Engineer: This site on Hfq, an RNA-binding protein from Alphaproteobacteria, mixes greasy side chains with acids and arginines. How does a binder cover the greasy ones without stranding the charges away from water?

The target sequence is: MTDTTPSNAPSPHAVQDVFLCHLRRSAEAVTIFLVNGVKLQGTVSSFDRNTILLKRDGHVQLVYKSAISTIMPSTPMPRDMVEGLEEYPAAGDF

The starting minibinder, 86 residues long, is: SNQEYVEDAKDKIAYLKLAVKKAAKEVRKEGKERVKALKDLVKAQDLGKDFRKEAKKMRAFLKKNRKKFKKKHLRVAELMIELLLQ

A model of the two together, with the target as the first chain:
């Protein structure tokens, strides 16, 4: 049963982590929109549970995930990755 | 916290399970056994050396059998296993 995770909601950390892992590997430019209206641009250099290290022109910014509204990749996400993430697994009971 | 790591691992393993469930029939038995090994370690809250060893086995299994998986499931599963091994 999925009582600890809502059945009709995505698993936010797994999806976030895959999304960020892809962006880190691709090293493509991203735009990060902060909840306070600021836009940041750069590449994802590293991330952990709470933060993203955004790199631009040899400079780095530590961005707290809690301050982020949206992350916009500069290129379309690979279709197979989007389709794979959209197929939500059901949690198994063990 | 340890509980957060456990919940994160469960979510990622669920994507591995989905990939195995949709894979070619000839690899489903081994895939299910490897997913079960990971799930058993998570249930025991053992996310250390033994978990890492089993995760590496799962990674190798995905690599050896790439053509037996649907591309969309394999893409996500490989990213999930990379995250589990960080």
């Amino acid at each position: 049963m999925t009582d600890t995770t809502p059945s009709n909601a995505p698993s936010p950390h797994a999806v976030q982590d895959v999304f960020l892992c892809h962006l880190r590997r691709s090293a493509e430019a991203v735009t990060i929109f902060l909840v306070n209206g600021v836009k940041l641009q750069g590449t994802v250099s590293s991330f952990d549970r709470n933060t993203i290290l955004l790199k631009r022109d040899g400079h780095v910014q530590l961005v707290y995930k809690s301050a982020i509204s949206t992350i916009m990749p500069s290129t379309p996400m690979p279709r197979d990755m989007v389709e794979g993430l959209e197929e939500y697994p059901a949690a198994g009971d063990f | 916290s340890n509980q957060e790591y456990v919940e994160d691992a469960k979510d990622k393993i669920a994507y591995l399970k989905l990939a195995v469930k949709k894979a070619a029939k000839e690899v489903r038995k081994e895939g299910k056994e490897r997913v079960k090994a990971l799930k058993d370690l998570v249930k025991a809250q053992d996310l250390g050396k033994d978990f890492r060893k089993e995760a590496k086995k799962m990674r190798a299994f995905l690599k050896k059998n790439r053509k037996k998986f649907k591309k969309k499931h394999l893409r996500v599963a490989e990213l999930m296993i990379e995250l589990l091994l960080q």

Analyst: It approaches mainly with helices 1 and 4, helped by helix 2. Every structure and binding effect here, however plausible, is computed rather than measured. Each candidate makes one swap in the reference, the best binder so far.

Engineer: The binder's terminal Gln86 only grazes Hfq's Arg24. Would I regret ordering tyrosine in its place?

Analyst: Probably; predicted binding gets worse. The candidate has no reliably modelled placement on Hfq, so contacts can't explain why.

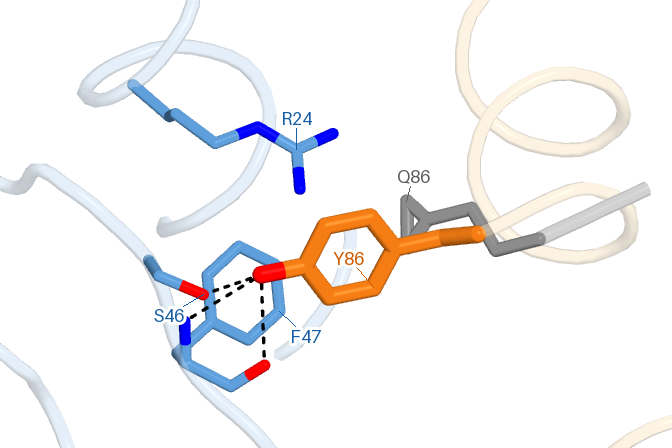
Tyrosine (orange) in place of Gln86 (gray), with Hfq's Arg24, Ser46 and Phe47 in blue. The close-ups each come from a single predicted structure, whose polar contacts are dashed; the text follows the consensus of the predictions, so the two can differ.

Engineer: Ile13, on helix 1, has no lasting contact with Hfq. Would valine in its place bind weaker or stronger?

Analyst: Stronger, by prediction, and this becomes the reference. Val13 rests against Hfq's Phe94, while the binder's Tyr15 gains a hydrogen bond to the backbone of Hfq's Gly84. The smaller side chain may let the helix settle closer.

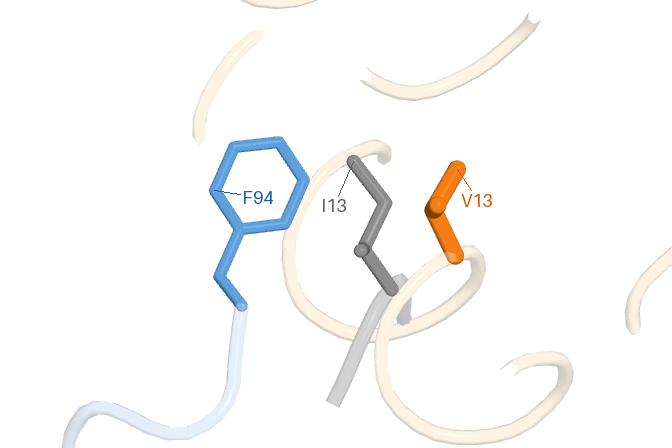
Valine in place of Ile13, with Hfq's Phe94.

Engineer: In this reference, Gln86 hydrogen-bonds to Hfq's Arg24. Does tyrosine in place of Gln86 compromise recognition here?

Analyst: Yes, predicted recognition suffers, so glutamine stays. Tyrosine hydrogen-bonds to Hfq's Arg24, Ser46 and the Phe47 backbone, but these richer contacts don't explain the decline.

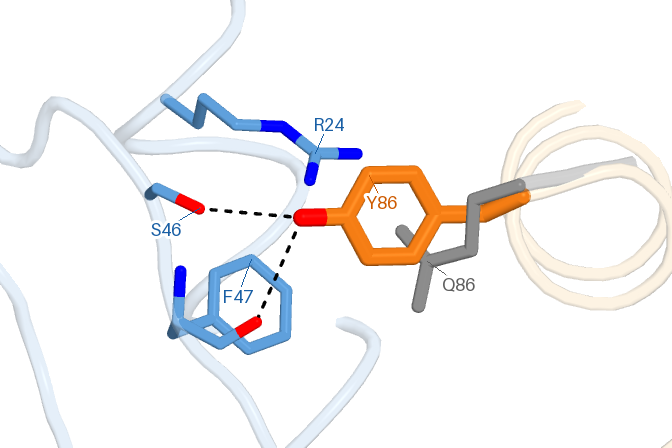
Tyrosine in place of Gln86, with Hfq's Arg24, Ser46 and Phe47.

Engineer: Arg75, on helix 4, lies against Hfq's Pro78, Asp80 and Met81, forming a salt bridge with the aspartate. Is isoleucine in its place neutral?

Analyst: No, it's predicted to be beneficial, and it is carried forward. Ile75 touches the same residues without the bridge. This patch probably rewards nonpolar packing more than charge pairing.

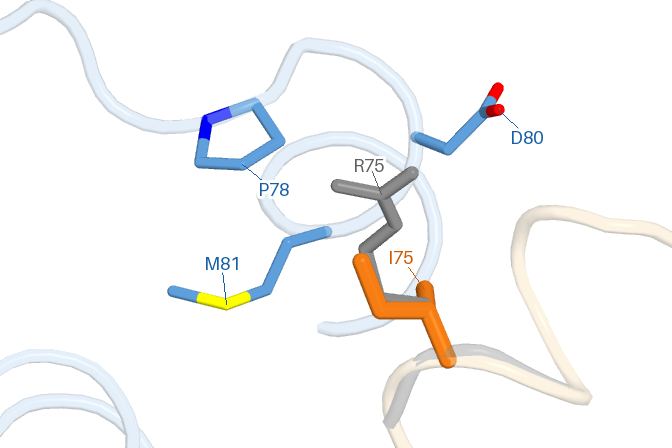
Isoleucine in place of Arg75, with Hfq's Pro78, Asp80 and Met81.

Engineer: A turn along, Leu79 nestles among Hfq's Val18, Cys21, His22, Arg25 and Met81. Is tryptophan in its place predicted to be an improvement?

Analyst: No, a large step backward. No trustworthy bound arrangement emerges; the bulky indole plausibly overfills a space that fits leucine.

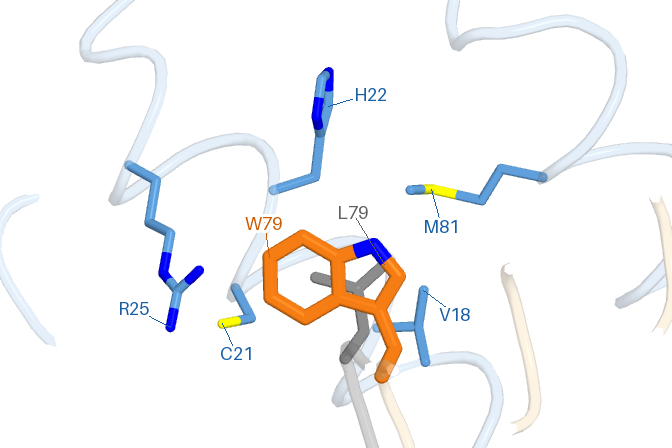
Tryptophan in place of Leu79, with Hfq's Val18, Cys21, His22, Arg25 and Met81.

Engineer: Asp11, on helix 1, hydrogen-bonds to Hfq's Ser11 and touches its Tyr88. Does glycine in place of Asp11 make a stronger binder or a weaker one?

Analyst: Neither; computed binding is about equivalent, so aspartate stays. Glycine's backbone hydrogen-bonds to Hfq's Tyr88, perhaps offsetting the lost side chain.

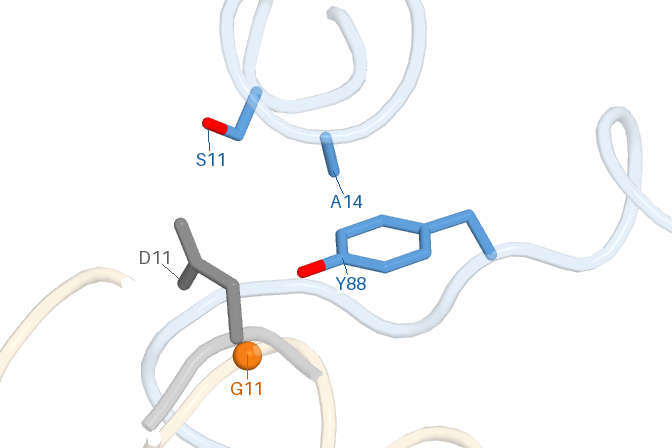
Glycine in place of Asp11, with Hfq's Ser11, Ala14 and Tyr88.

Engineer: Next door, Lys12 forms a salt bridge with Hfq's Asp17. Is leucine in its place something I'd regret?

Analyst: No, it improves predicted binding and joins the reference. Leu12 has no steady partner, but the binder's Asp11, Ala14 and Tyr15 gain contacts with Hfq's Pro89, Asp93 and Glu87, respectively. The binder's Asp8 also no longer sits near Hfq's like-charged Asp17. The benefit seems indirect, perhaps a better-seated helix with less repulsion.

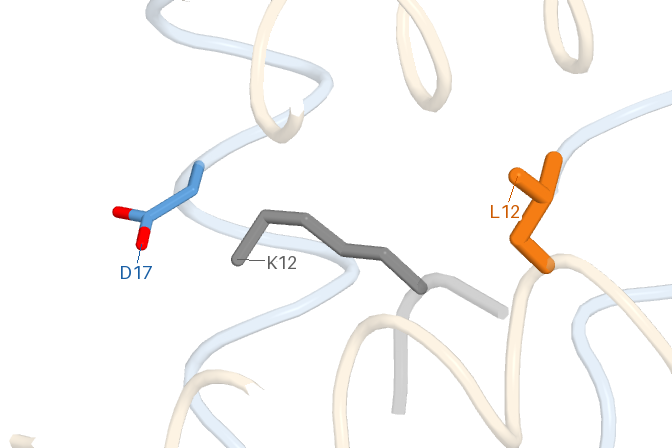
Leucine in place of Lys12, with Hfq's Asp17.

Engineer: Tyr15, on helix 1, touches Hfq's Gly84, Glu87, Tyr88 and Pro89, hydrogen-bonding to the glycine's backbone. Would phenylalanine in its place bind weaker or stronger?

Analyst: Weaker, the predictions say. Of those partners, Phe15 keeps only Tyr88. The missing hydroxyl probably anchors the ring where it can reach the others.

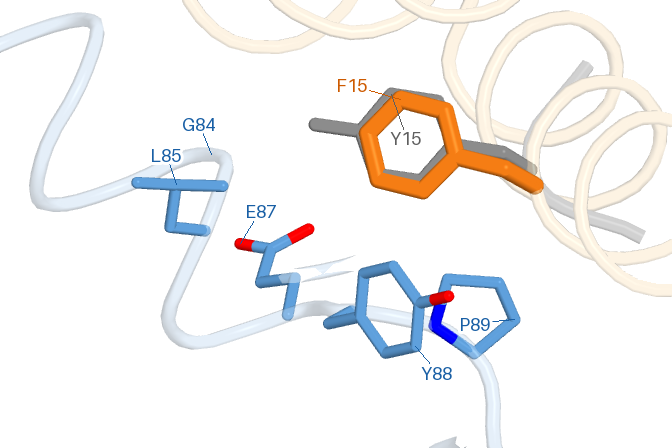
Phenylalanine in place of Tyr15, with Hfq's Gly84, Glu87, Tyr88 and Pro89.

Engineer: Arg66, on helix 3, makes no sustained contact with Hfq. Does glutamate in its place compromise recognition?

Analyst: No, modelled recognition is essentially unaffected, and the reference stands. Glutamate finds no partner either, so the position is probably too remote for charge reversal to matter.

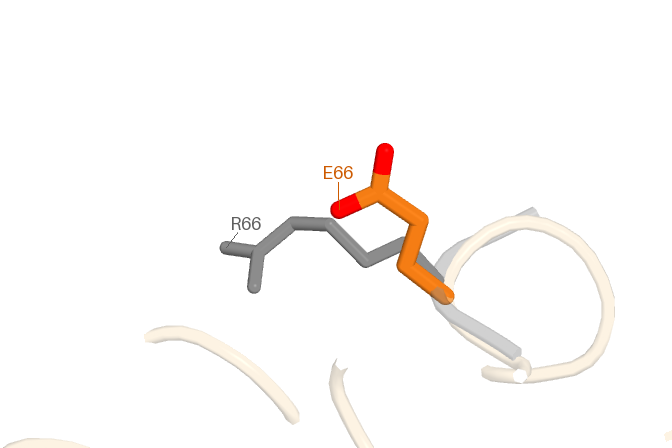
Glutamate in place of Arg66, with no Hfq residue near enough to show.

Engineer: Glu7, on helix 1, also lacks a regular partner. Is phenylalanine in its place neutral for binding?

Analyst: No, it's predicted to be detrimental. The ring reaches Hfq's Ser11, but the binder's Asp8 loses its salt bridge to Hfq's Arg49. Laying a greasy ring on a small polar residue is likely poor compensation.

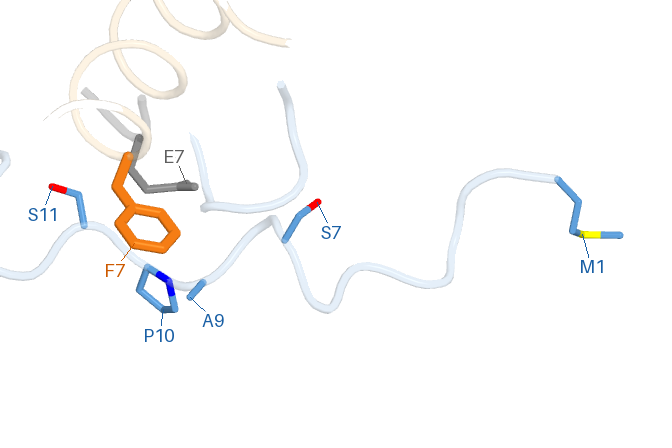
Phenylalanine in place of Glu7, with Hfq's Ala9, Pro10 and Ser11.

Engineer: Leu18, further along helix 1, leans on Hfq's Glu87. Is phenylalanine in its place expected to improve on the reference?

Analyst: No, a step backward. Phe18 keeps that contact and adds Hfq's Ala91, but the binder's Asp11 and Ala14 part from Hfq's Pro89, and the binder's Asp8 again nears Hfq's Asp17. The larger ring may nudge the helix out of position.

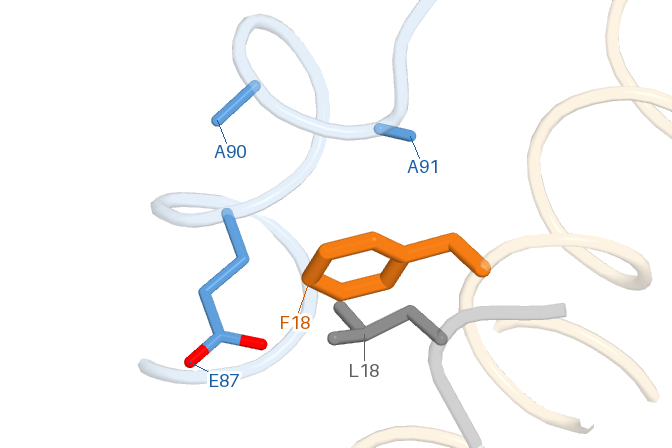
Phenylalanine in place of Leu18, with Hfq's Glu87, Ala90 and Ala91.

Engineer: On helix 4, Ile75 now touches Hfq's Asp80 and Met81. Which describes methionine in its place, stronger or weaker?

Analyst: Neither; predicted binding is roughly equal, so isoleucine stays. Met75 covers both residues plus Hfq's Pro78, suggesting that nonpolar character matters more here than exact shape.

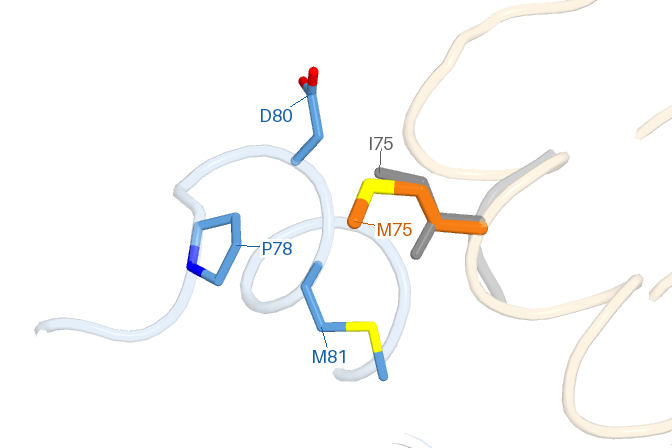
Methionine in place of Ile75, with Hfq's Pro78, Asp80 and Met81.

Engineer: Lys39, on helix 2, lies against Hfq's Phe94. Would I regret ordering aspartate in its place?

Analyst: Probably; computed binding gets worse. Asp39 loses that contact, as do the binder's Lys10 and Val13. Aspartate lacks lysine's long hydrocarbon stem, which probably helps enclose the ring.

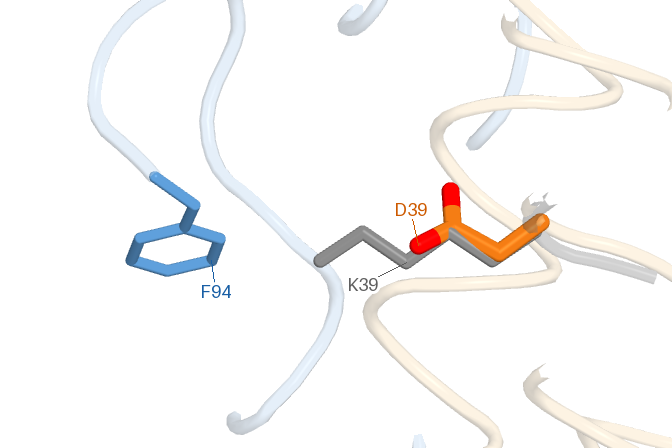
Aspartate in place of Lys39, with Hfq's Phe94.

Engineer: Lys10 meets the same ring from helix 1. Would aspartate in place of Lys10 bind weaker or stronger?

Analyst: Far weaker, by prediction. Asp10 holds no steady contact, and the binder's Val13, Ala14 and Tyr15 lose packing against Hfq's Phe94, Asp93 and Gly84, respectively. A short acid may both remove support for the ring and repel Hfq's acidic tail.

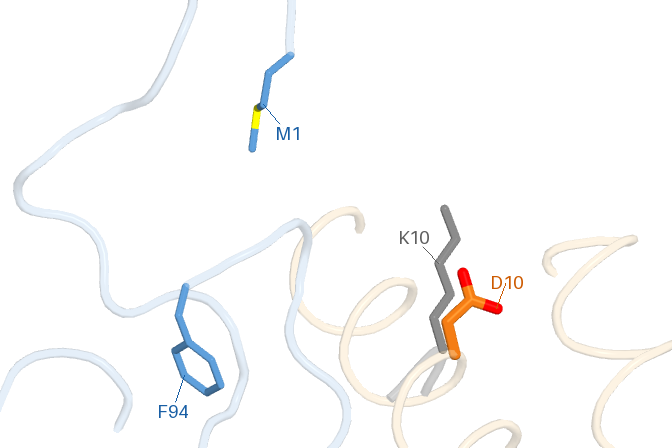
Aspartate in place of Lys10, with Hfq's Met1 and Phe94.

Engineer: Leu83, on helix 4, fits against Hfq's Asp17, Val18, Cys21 and Phe47. Does histidine in its place compromise recognition?

Analyst: Yes, severely, in the predictions. His83 keeps Hfq's Asp17 and Phe47 but loses its Val18 and Cys21. A flat, polar ring seems ill suited to this largely greasy hollow.

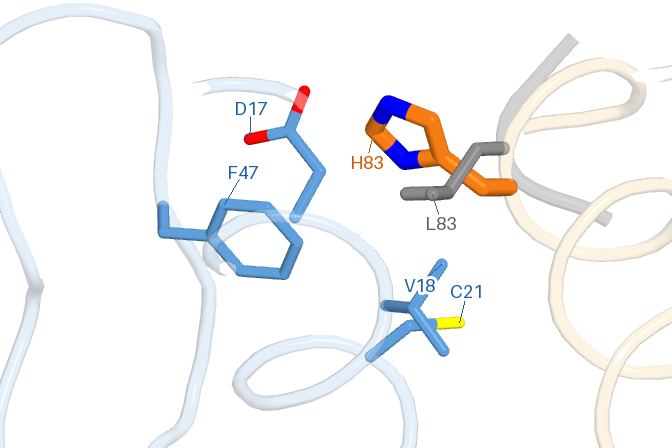
Histidine in place of Leu83, with Hfq's Asp17, Val18, Cys21 and Phe47.

Engineer: Val42, on helix 2, touches Hfq's Phe94. Is leucine in its place a neutral swap?

Analyst: No, it's predicted to be detrimental. Leu42 still touches the ring, so the contacts leave this unexplained, though the extra bulk may fit less well.

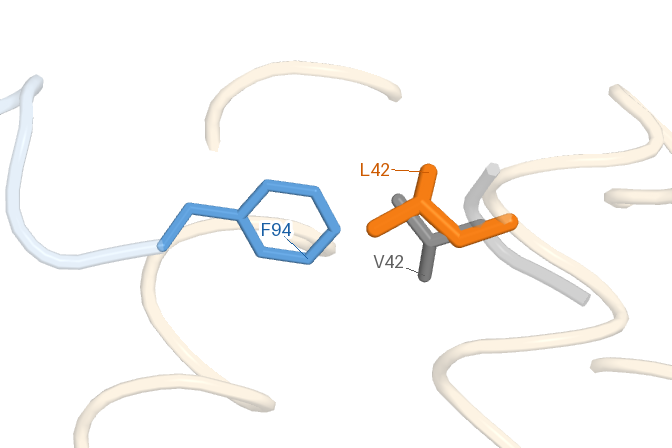
Leucine in place of Val42, with Hfq's Phe94.

Engineer: Which design comes out best overall?

Analyst: The one with valine in place of Ile13, isoleucine in place of Arg75 and leucine in place of Lys12. It is predicted to bind far better than the start, with a confidently modelled interface.

Its sequence is: SNQEYVEDAKDLVAYLKLAVKKAAKEVRKEGKERVKALKDLVKAQDLGKDFRKEAKKMRAFLKKNRKKFKKKHLIVAELMIELLLQ

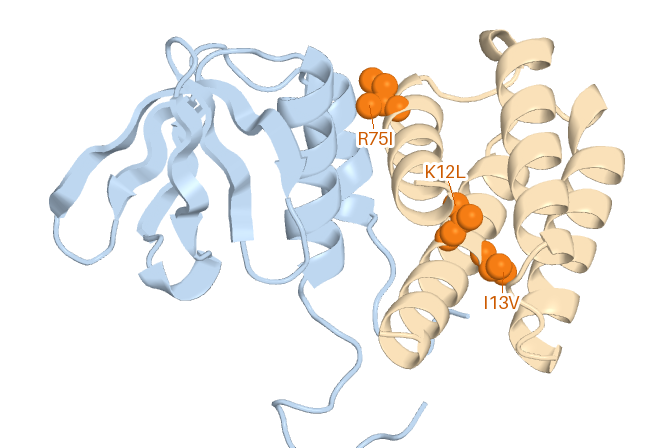
The final complex, with Hfq pale blue, the binder pale orange and the swapped side chains Leu12, Val13 and Ile75 as orange spheres.

Engineer: So what does this target want from a binder?

Analyst: On helix 4, the predictions favor leucines at 79 and 83 against Hfq's Val18 and Cys21, and isoleucine or methionine at 75. Salt bridges flank these, from the binder's Glu82 to Hfq's Arg24 and Arg25 and from its Lys72 to Hfq's Glu87, though no swap tests them.

On helix 1, they favor tyrosine's hydroxyl at 15, leucine over lysine at 12 and compact valine at 13. That valine joins the binder's Lys10, Lys39 and Val42 around Hfq's Phe94. The predictions argue against aspartate at binder positions 10 or 39, extra bulk at 18, 42 or 79, histidine at 83, and aromatic swaps at 7 or 86 despite the contacts they add.